# Editing a minibinder against MobB

Our target was molybdopterin-guanine dinucleotide biosynthesis protein B (MobB) from *Clostridioides difficile*.

Target sequence: MLLLDSFMKGHNFMYNILSVVSYSGVGKTTLIEGIIKELNKKGYRVGVIKHTCHDFDMDEEGKDTYKHRKSGARKVCIISDKRVAYIEELKEKNPLYKMIQLYEDMDLIIIEGYKNYRFKRLEVTRKGKYEDILY

Starting binder: SPGRVVIYLDEKMDIKVIVKIIEIILMSPSPDKFDPEELKKLKKLAEENGVKLEIKDDDDDDDDDD

Backbone model:
Amino acid sequence: MLLLDSFMKGHNFMYNILSVVSYSGVGKTTLIEGIIKELNKKGYRVGVIKHTCHDFDMDEEGKDTYKHRKSGARKVCIISDKRVAYIEELKEKNPLYKMIQLYEDMDLIIIEGYKNYRFKRLEVTRKGKYEDILY
Amino acid sequence: SPGRVVIYLDEKMDIKVIVKIIEIILMSPSPDKFDPEELKKLKKLAEENGVKLEIKDDDDDDDDDD
Repeated sequence: MLLLDSFMKGHNFMYNILSVVSYSGVGKTTLIEGIIKELNKKGYRVGVIKHTCHDFDMDEEGKDTYKHRKSGARKVCIISDKRVAYIEELKEKNPLYKMIQLYEDMDLIIIEGYKNYRFKRLEVTRKGKYEDILY
Repeated sequence: SPGRVVIYLDEKMDIKVIVKIIEIILMSPSPDKFDPEELKKLKKLAEENGVKLEIKDDDDDDDDDD
């Protein structure tokens, strides 16, 4: 278990980190999308880190980077004038603090997952009414 | 230490209130806890907007099962 205090031990807190969690039919994806859109309207720079226990791939078959990884490249990076995408096949178990450091230019980092960490947490649920997710 | 804020929504999610709550959190000097002045602001904001809000400690955990 990793404590947030250990991460912040350097007496220099550079990051505003907020875990966002939803329950009881409140759609987490829709909630986070709405939060990001509204914060952007207010001029905040927002980053997101999501933890998943499932396998995933943000690349697709036919792309050069996908082919490079399938051939054994452990890291690929594609850069254009407007966007960068980076994919790493992990051999380390926990890259979270390394990834947080990439967000130093954000006003807020929203973390989805990593419930074992003691970030400040915003939890959203219903008042016990049976309702579907806000659009 | 109070590290959790729980918002109870009515029939639809009020994103603007949630964002106002986040703005208060962004002004906090503490990285992992809600301090007393921050909690006062959060409670006042919730009352003004008719939103039920609870402040909970990390120690009131439902526990992690892995």

Every structure and binding effect you will hear about came from computation, not laboratory measurement.

## The first strand and the helix beside it

Trial 1 made p.Arg4Trp and p.Asp64Tyr. Arg4 had formed a salt bridge with target Glu123, close to the like-charged target Arg121, while Asp64 had no stable partner. The new sequence was predicted to bind with about unchanged tightness, so we kept the start as our working design. Trp4 lay against both target residues and hydrogen-bonded to Glu123, and Tyr64 reached target Asn116. Losing the salt bridge may have been offset by losing the repulsion.

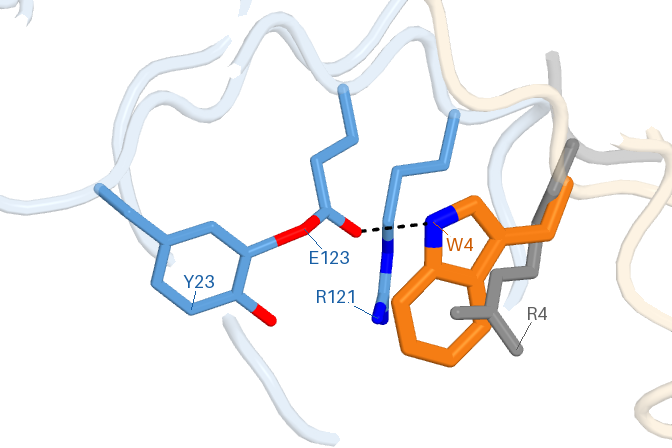
Here is p.Arg4Trp by target Arg121 and Glu123, with the old side chain gray, the new one orange and target residues blue. These views use one predicted model apiece and draw its polar contacts as dashes; the text follows the consensus of the predictions, so the two can differ.

Trial 2 combined p.Val5Arg, p.Ile22Leu and p.Phe34Tyr. On the target, Val5 had paired with the backbone of Arg121 and Glu123 and touched Leu122, Ile22 had met Leu18, Ile35 and Leu122, and Phe34 had rested on Lys120. The model expected this variant to bind far less strongly. The binder took a different pose, Arg5 lost the pairing, Leu22 kept only target Leu18, and Tyr34 had no lasting contact. A charge beside a hydrophobic patch was one plausible cause.

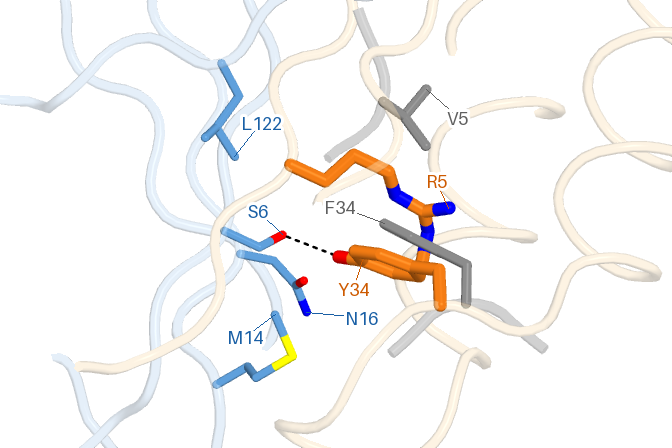
We see p.Val5Arg and p.Phe34Tyr, the old binder laid onto the new pose, with target Met14, Asn16 and Leu122.

Trial 3 made just p.Leu26Met, where leucine had touched target Asn16 and Leu108. Following this edit, the target was predicted to be bound better, and this became the working design. Met26 kept both partners and added target Tyr44 and Asp107, probably because its longer, flexible side chain could reach further.

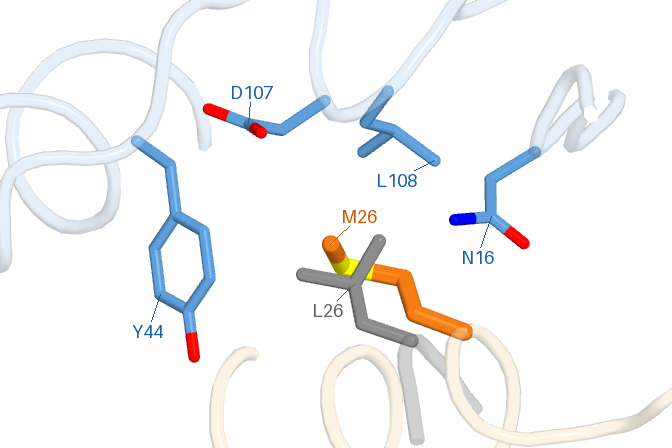
This is p.Leu26Met among target Asn16, Tyr44, Asp107 and Leu108.

Trial 4 brought p.Asp10Asn, p.Ile25Met and p.Met26Tyr. Asp10 had grazed target Lys127, Ile25 had leaned on target Leu18, and Met26 had the partners we just met. This sequence bound more loosely in the model. Asn10 settled against target Lys127 and Met25 added a backbone hydrogen bond to target Lys120, but Tyr26 traded target Tyr44 and Asp107 for Leu18. Perhaps a rigid ring could not follow methionine's path.

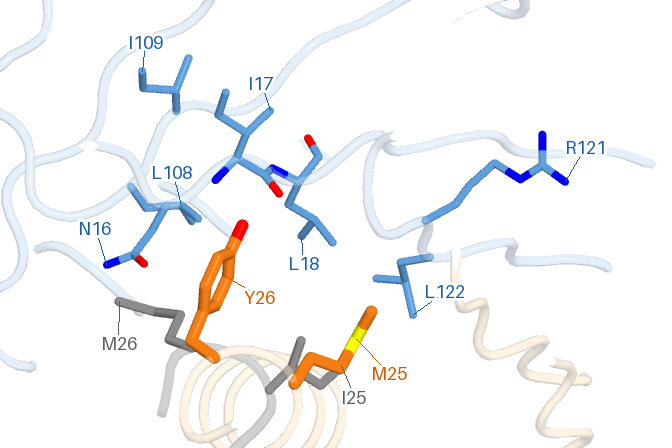
Here are p.Met26Tyr and p.Ile25Met near target Asn16, Leu18 and Leu108.

Trial 5 made p.Pro2Tyr, p.Leu9Glu and p.Val19Trp. On the target side, Pro2 had touched Arg118 and Phe119, Leu9 had sat against Val26 and Val124 while pairing with Thr125 and Lys127, and Val19 had met Glu38, Leu39 and Lys42. The variant was predicted to bind much less strongly. The model could not place it reliably, so there were no new contacts to read. Charge among the valines or bulk at position 19 might have been responsible.

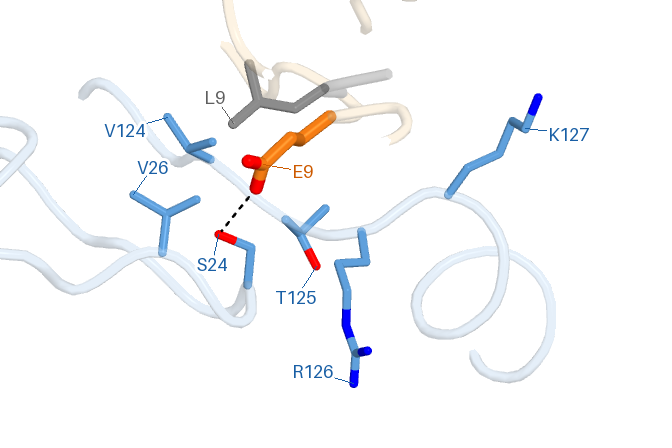
This view shows p.Leu9Glu with target Val26, Val124 and Lys127.

## The second helix, the strand and the loops

Trial 6 made p.Asn49His in the binder's second helix, where asparagine had no regular contact with the target. After this edit, the target was expected to be bound about as well, and the working design stood. His49 also stayed clear, which probably explained the result, although binder Pro31 picked up target Met8.

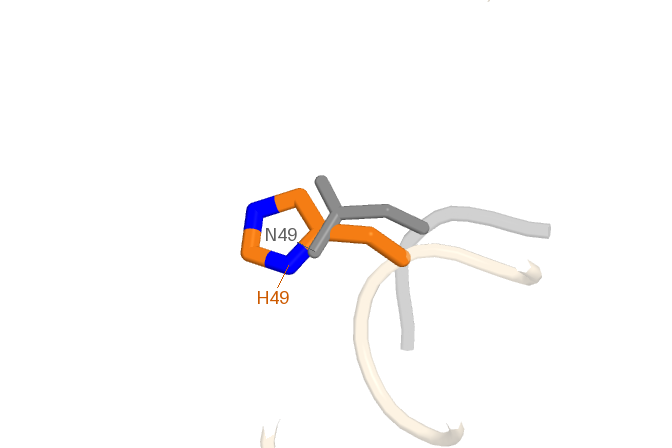
Here is p.Asn49His, with no target residue near enough to draw.

Trial 7 returned to Leu9, the neighbour of target Val26 and Val124, with p.Leu9Tyr. The sequence was computed to bind about as tightly, and we did not keep it. Tyr9 preserved the backbone pairing and both valine contacts, adding packing against target Thr125 and Arg126. Apparently a ring fitted here without offering an advantage.

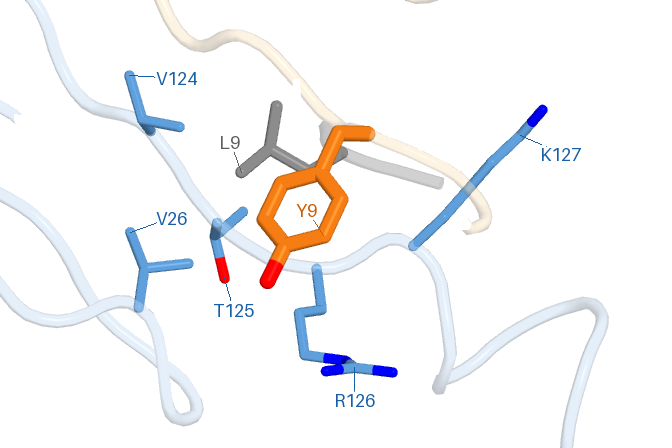
We see p.Leu9Tyr beside target Val26, Val124 and Arg126.

Trial 8 joined p.Val5Leu to p.Ile22Leu and p.Phe34Tyr. Remember that Val5 and Ile22 had shared target Leu122, and Phe34 had lain on target Lys120. The variant was predicted to bind less strongly. The pose shifted, both new leucines missed target Leu122, and position 5 lost its backbone bond to target Glu123, though Tyr34 held its contact. With no charge added this time, shape may also have mattered, as valine's branching near the backbone suits a strand.

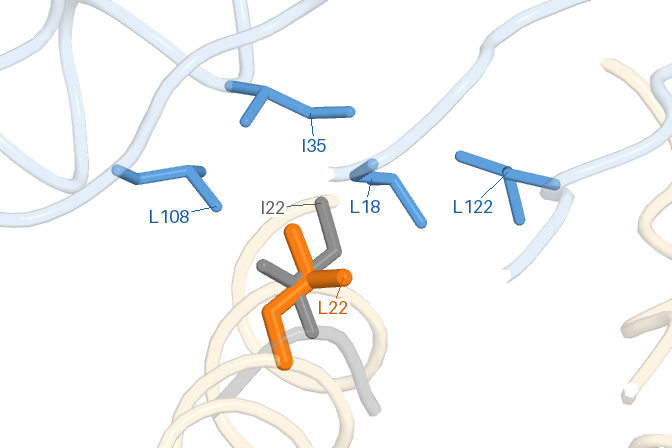
This is p.Ile22Leu among target Leu18, Ile35 and Leu122.

Trial 9 made p.Glu11Gly, p.Lys16Asp and p.Pro31Gly. Glu11 had brushed target Arg126, Lys16 had rested on target Glu38, and Pro31 had shared a backbone hydrogen bond with target Lys120. Following these edits, modelled binding was better, and all three entered the working design. Gly11 made a backbone hydrogen bond to target Arg126, yet Asp16 sat near the like-charged target Glu38, and binder positions 28, 30 and 31 lost their bonds to target Lys120. Glycine may have let the loops settle, but the contacts hardly explained the gain.

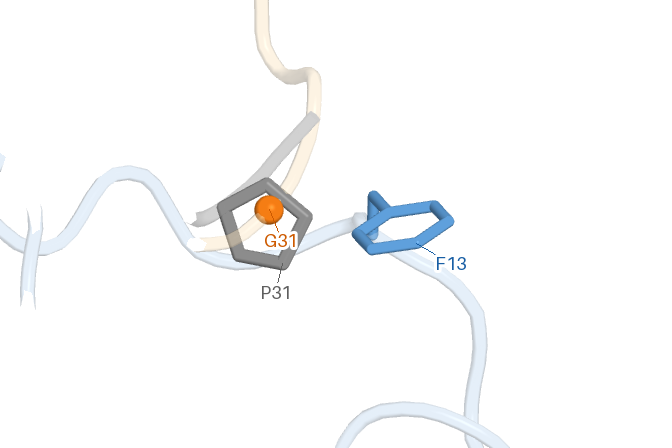
Here is p.Pro31Gly with target Phe13.

Trial 10 paired p.Val5Glu with p.Met27Ile. Val5 had been bonded to the target's strand, whereas Met27 had no consistent partner. This sequence was predicted to bind far more loosely. The pose shifted, Glu5 only skimmed target Lys120 and Arg121, and binder Gly3 and Arg4 lost their backbone bond and salt bridge, respectively. Ile27 stayed off the target, so disruption at position 5 seemed the likelier cause.

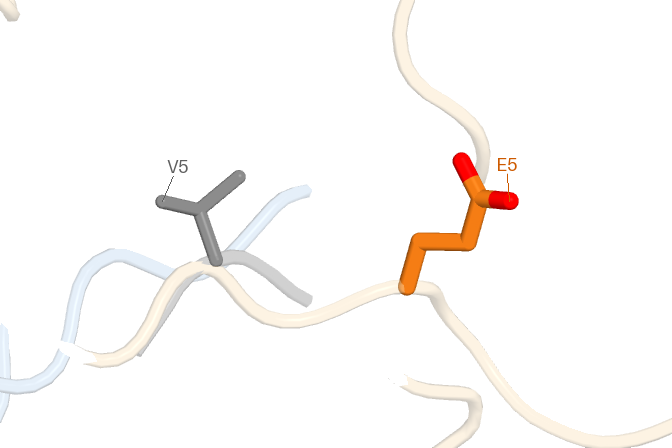
This shows p.Val5Glu, the old binder laid onto the new pose, with no target residue close enough to draw.

Trial 11 made p.Ile7Phe, p.Ile25Leu and p.Pro29Glu. On the target, Ile7 had touched Leu122 and paired with Glu123 and Thr125, Ile25 had met Leu18, and Pro29 had grazed Phe13 and Asn16. The variant was expected to bind less strongly. Phe7 kept the pairing but exchanged target Leu122 for Val124, while Leu25 and Glu29 made only glancing contact. Looser hydrophobic packing could have been the cost.

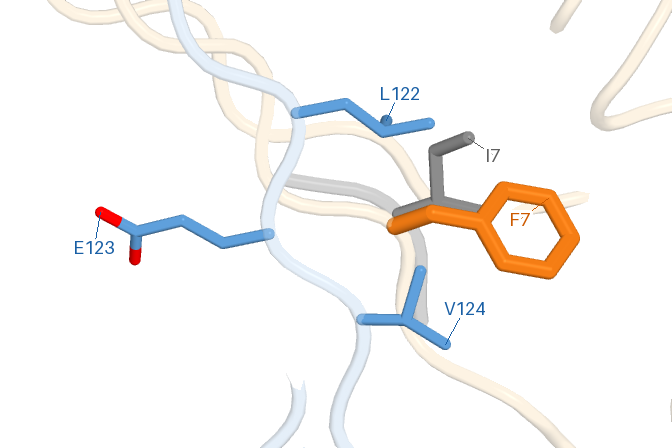
We see p.Ile7Phe by target Leu122, Glu123 and Val124.

## The rim and the strand's neighbours

Trial 12 made p.Lys52Pro at a loop residue with no persistent target contact. After this edit, predicted binding was about as good, and the working design stayed. Pro52 just brushed target Lys127, probably too lightly to matter.

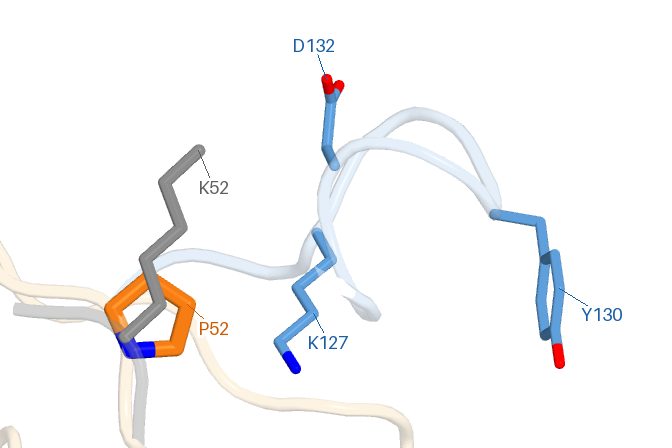
Here is p.Lys52Pro near target Lys127, Tyr130 and Asp132.

Trial 13 combined p.Val6Asn and p.Lys33Tyr. Val6 had lain against target Glu123, and Lys33 had skimmed target Arg118 and Lys120. This sequence bound more loosely in the prediction. Asn6 hydrogen-bonded to target Glu123 and Thr125, and Tyr33 to target Arg118, but binder Leu9 lost target Val26. Notice that extra hydrogen bonds were not enough, perhaps because asparagine favors strands less than valine does.

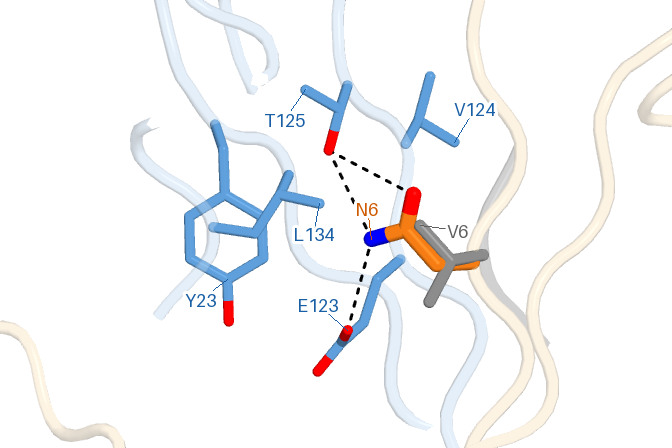
This is p.Val6Asn beside target Glu123 and Thr125.

Trial 14 made p.Val19Ala, p.Asp62Lys and p.Asp66Glu. Val19 had touched target Glu38, Leu39 and Lys42, while neither tail aspartate had a steady partner. The variant was predicted to bind about as strongly and was not kept. Ala19 retained only target Glu38, and both tail positions stayed free, suggesting that valine's additional packing was dispensable.

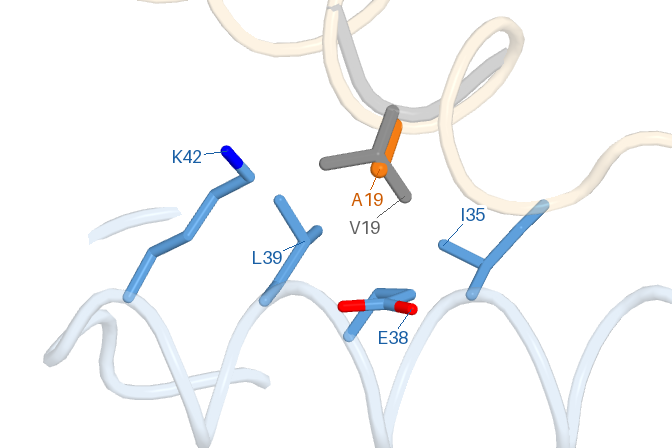
Here is p.Val19Ala facing target Glu38, Leu39 and Lys42.

Trial 15 made p.Gly3Asn and p.Ser30Gly. Gly3 had a backbone hydrogen bond with target Arg121, and Ser30 had grazed target Phe13 and Lys120. Following these edits, the target was expected to be bound better, and both joined the working design. Asn3 kept that bond, leaned on target Arg118 and hydrogen-bonded to the backbone of target Phe119. Gly30 made only light contacts, but binder Gly31 gained a backbone bond with target Asn12. A better anchored strand, a freer loop or both could have helped.

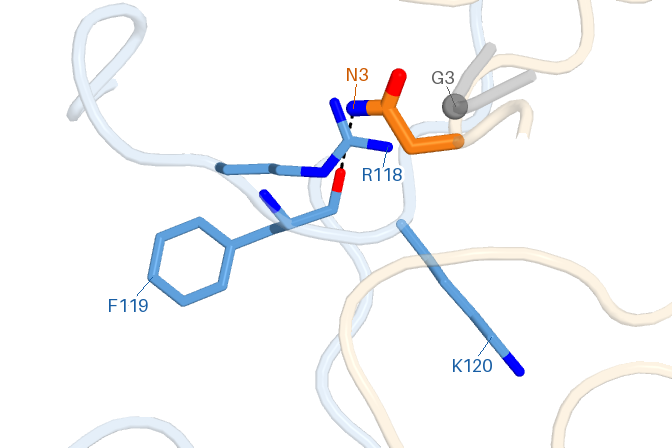
We see p.Gly3Asn with target Arg118, Phe119 and Lys120.

Trial 16 made p.Ile7Val and p.Pro36Glu. Ile7 had paired with the backbone of target Glu123 and Thr125, and Pro36 had no stable contact. The sequence was computed to bind with about the same tightness, leaving the working design unchanged. Val7 kept the pairing, probably because it shares isoleucine's branching, and Glu36 stayed off the target. Binder Asp32 gained a backbone bond to target Arg118 as Gly31 lost its own to target Asn12.

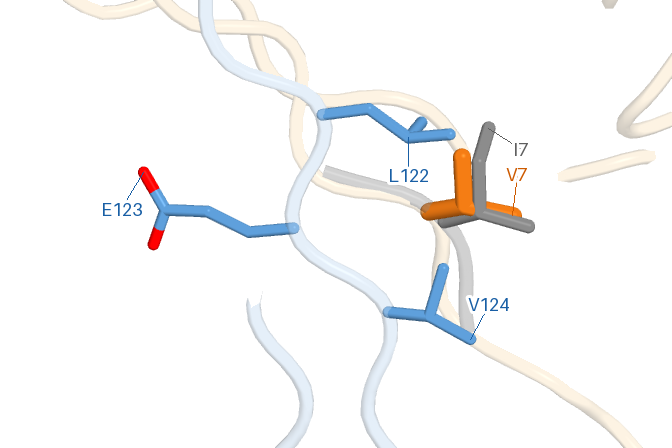
This is p.Ile7Val by target Leu122, Glu123 and Val124.

## The whole interface

The best design came from trial 15 and carried p.Gly3Asn, p.Glu11Gly, p.Lys16Asp, p.Leu26Met, p.Ser30Gly and p.Pro31Gly. It was predicted, with a confidently modelled interface, to bind far better than the start.

Final binder: SPNRVVIYLDGKMDIDVIVKIIEIIMMSPGGDKFDPEELKKLKKLAEENGVKLEIKDDDDDDDDDD

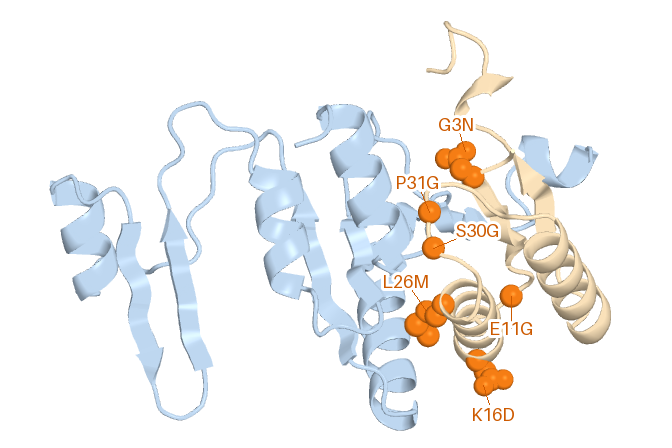
Here is the whole final complex, with the target pale blue, the binder pale orange and the changed side chains as orange spheres.

So what did this target want? The predictions favored a binder strand, positions 3 to 9, paired with target Arg121 through Lys127. They favored valine at 5 and 6, isoleucine or valine at 7, and leucine or tyrosine at 9. Along the binder's helix, they favored Ile22 against target Leu18, Ile35 and Leu122, Glu23 bonding to target Lys42 and Tyr44, and flexible Met26, the only gain traced to a single edit. Polar Asn3 and loop glycines at 11, 30 and 31 were favored only in combination with other edits.

The predictions argued against replacing Val5, especially with a charge, and cautioned against leucine at 22 or 25, glutamate at 9, and rings at 7, 19 or 26. Each of those came with other edits, so take them as warnings rather than isolated effects.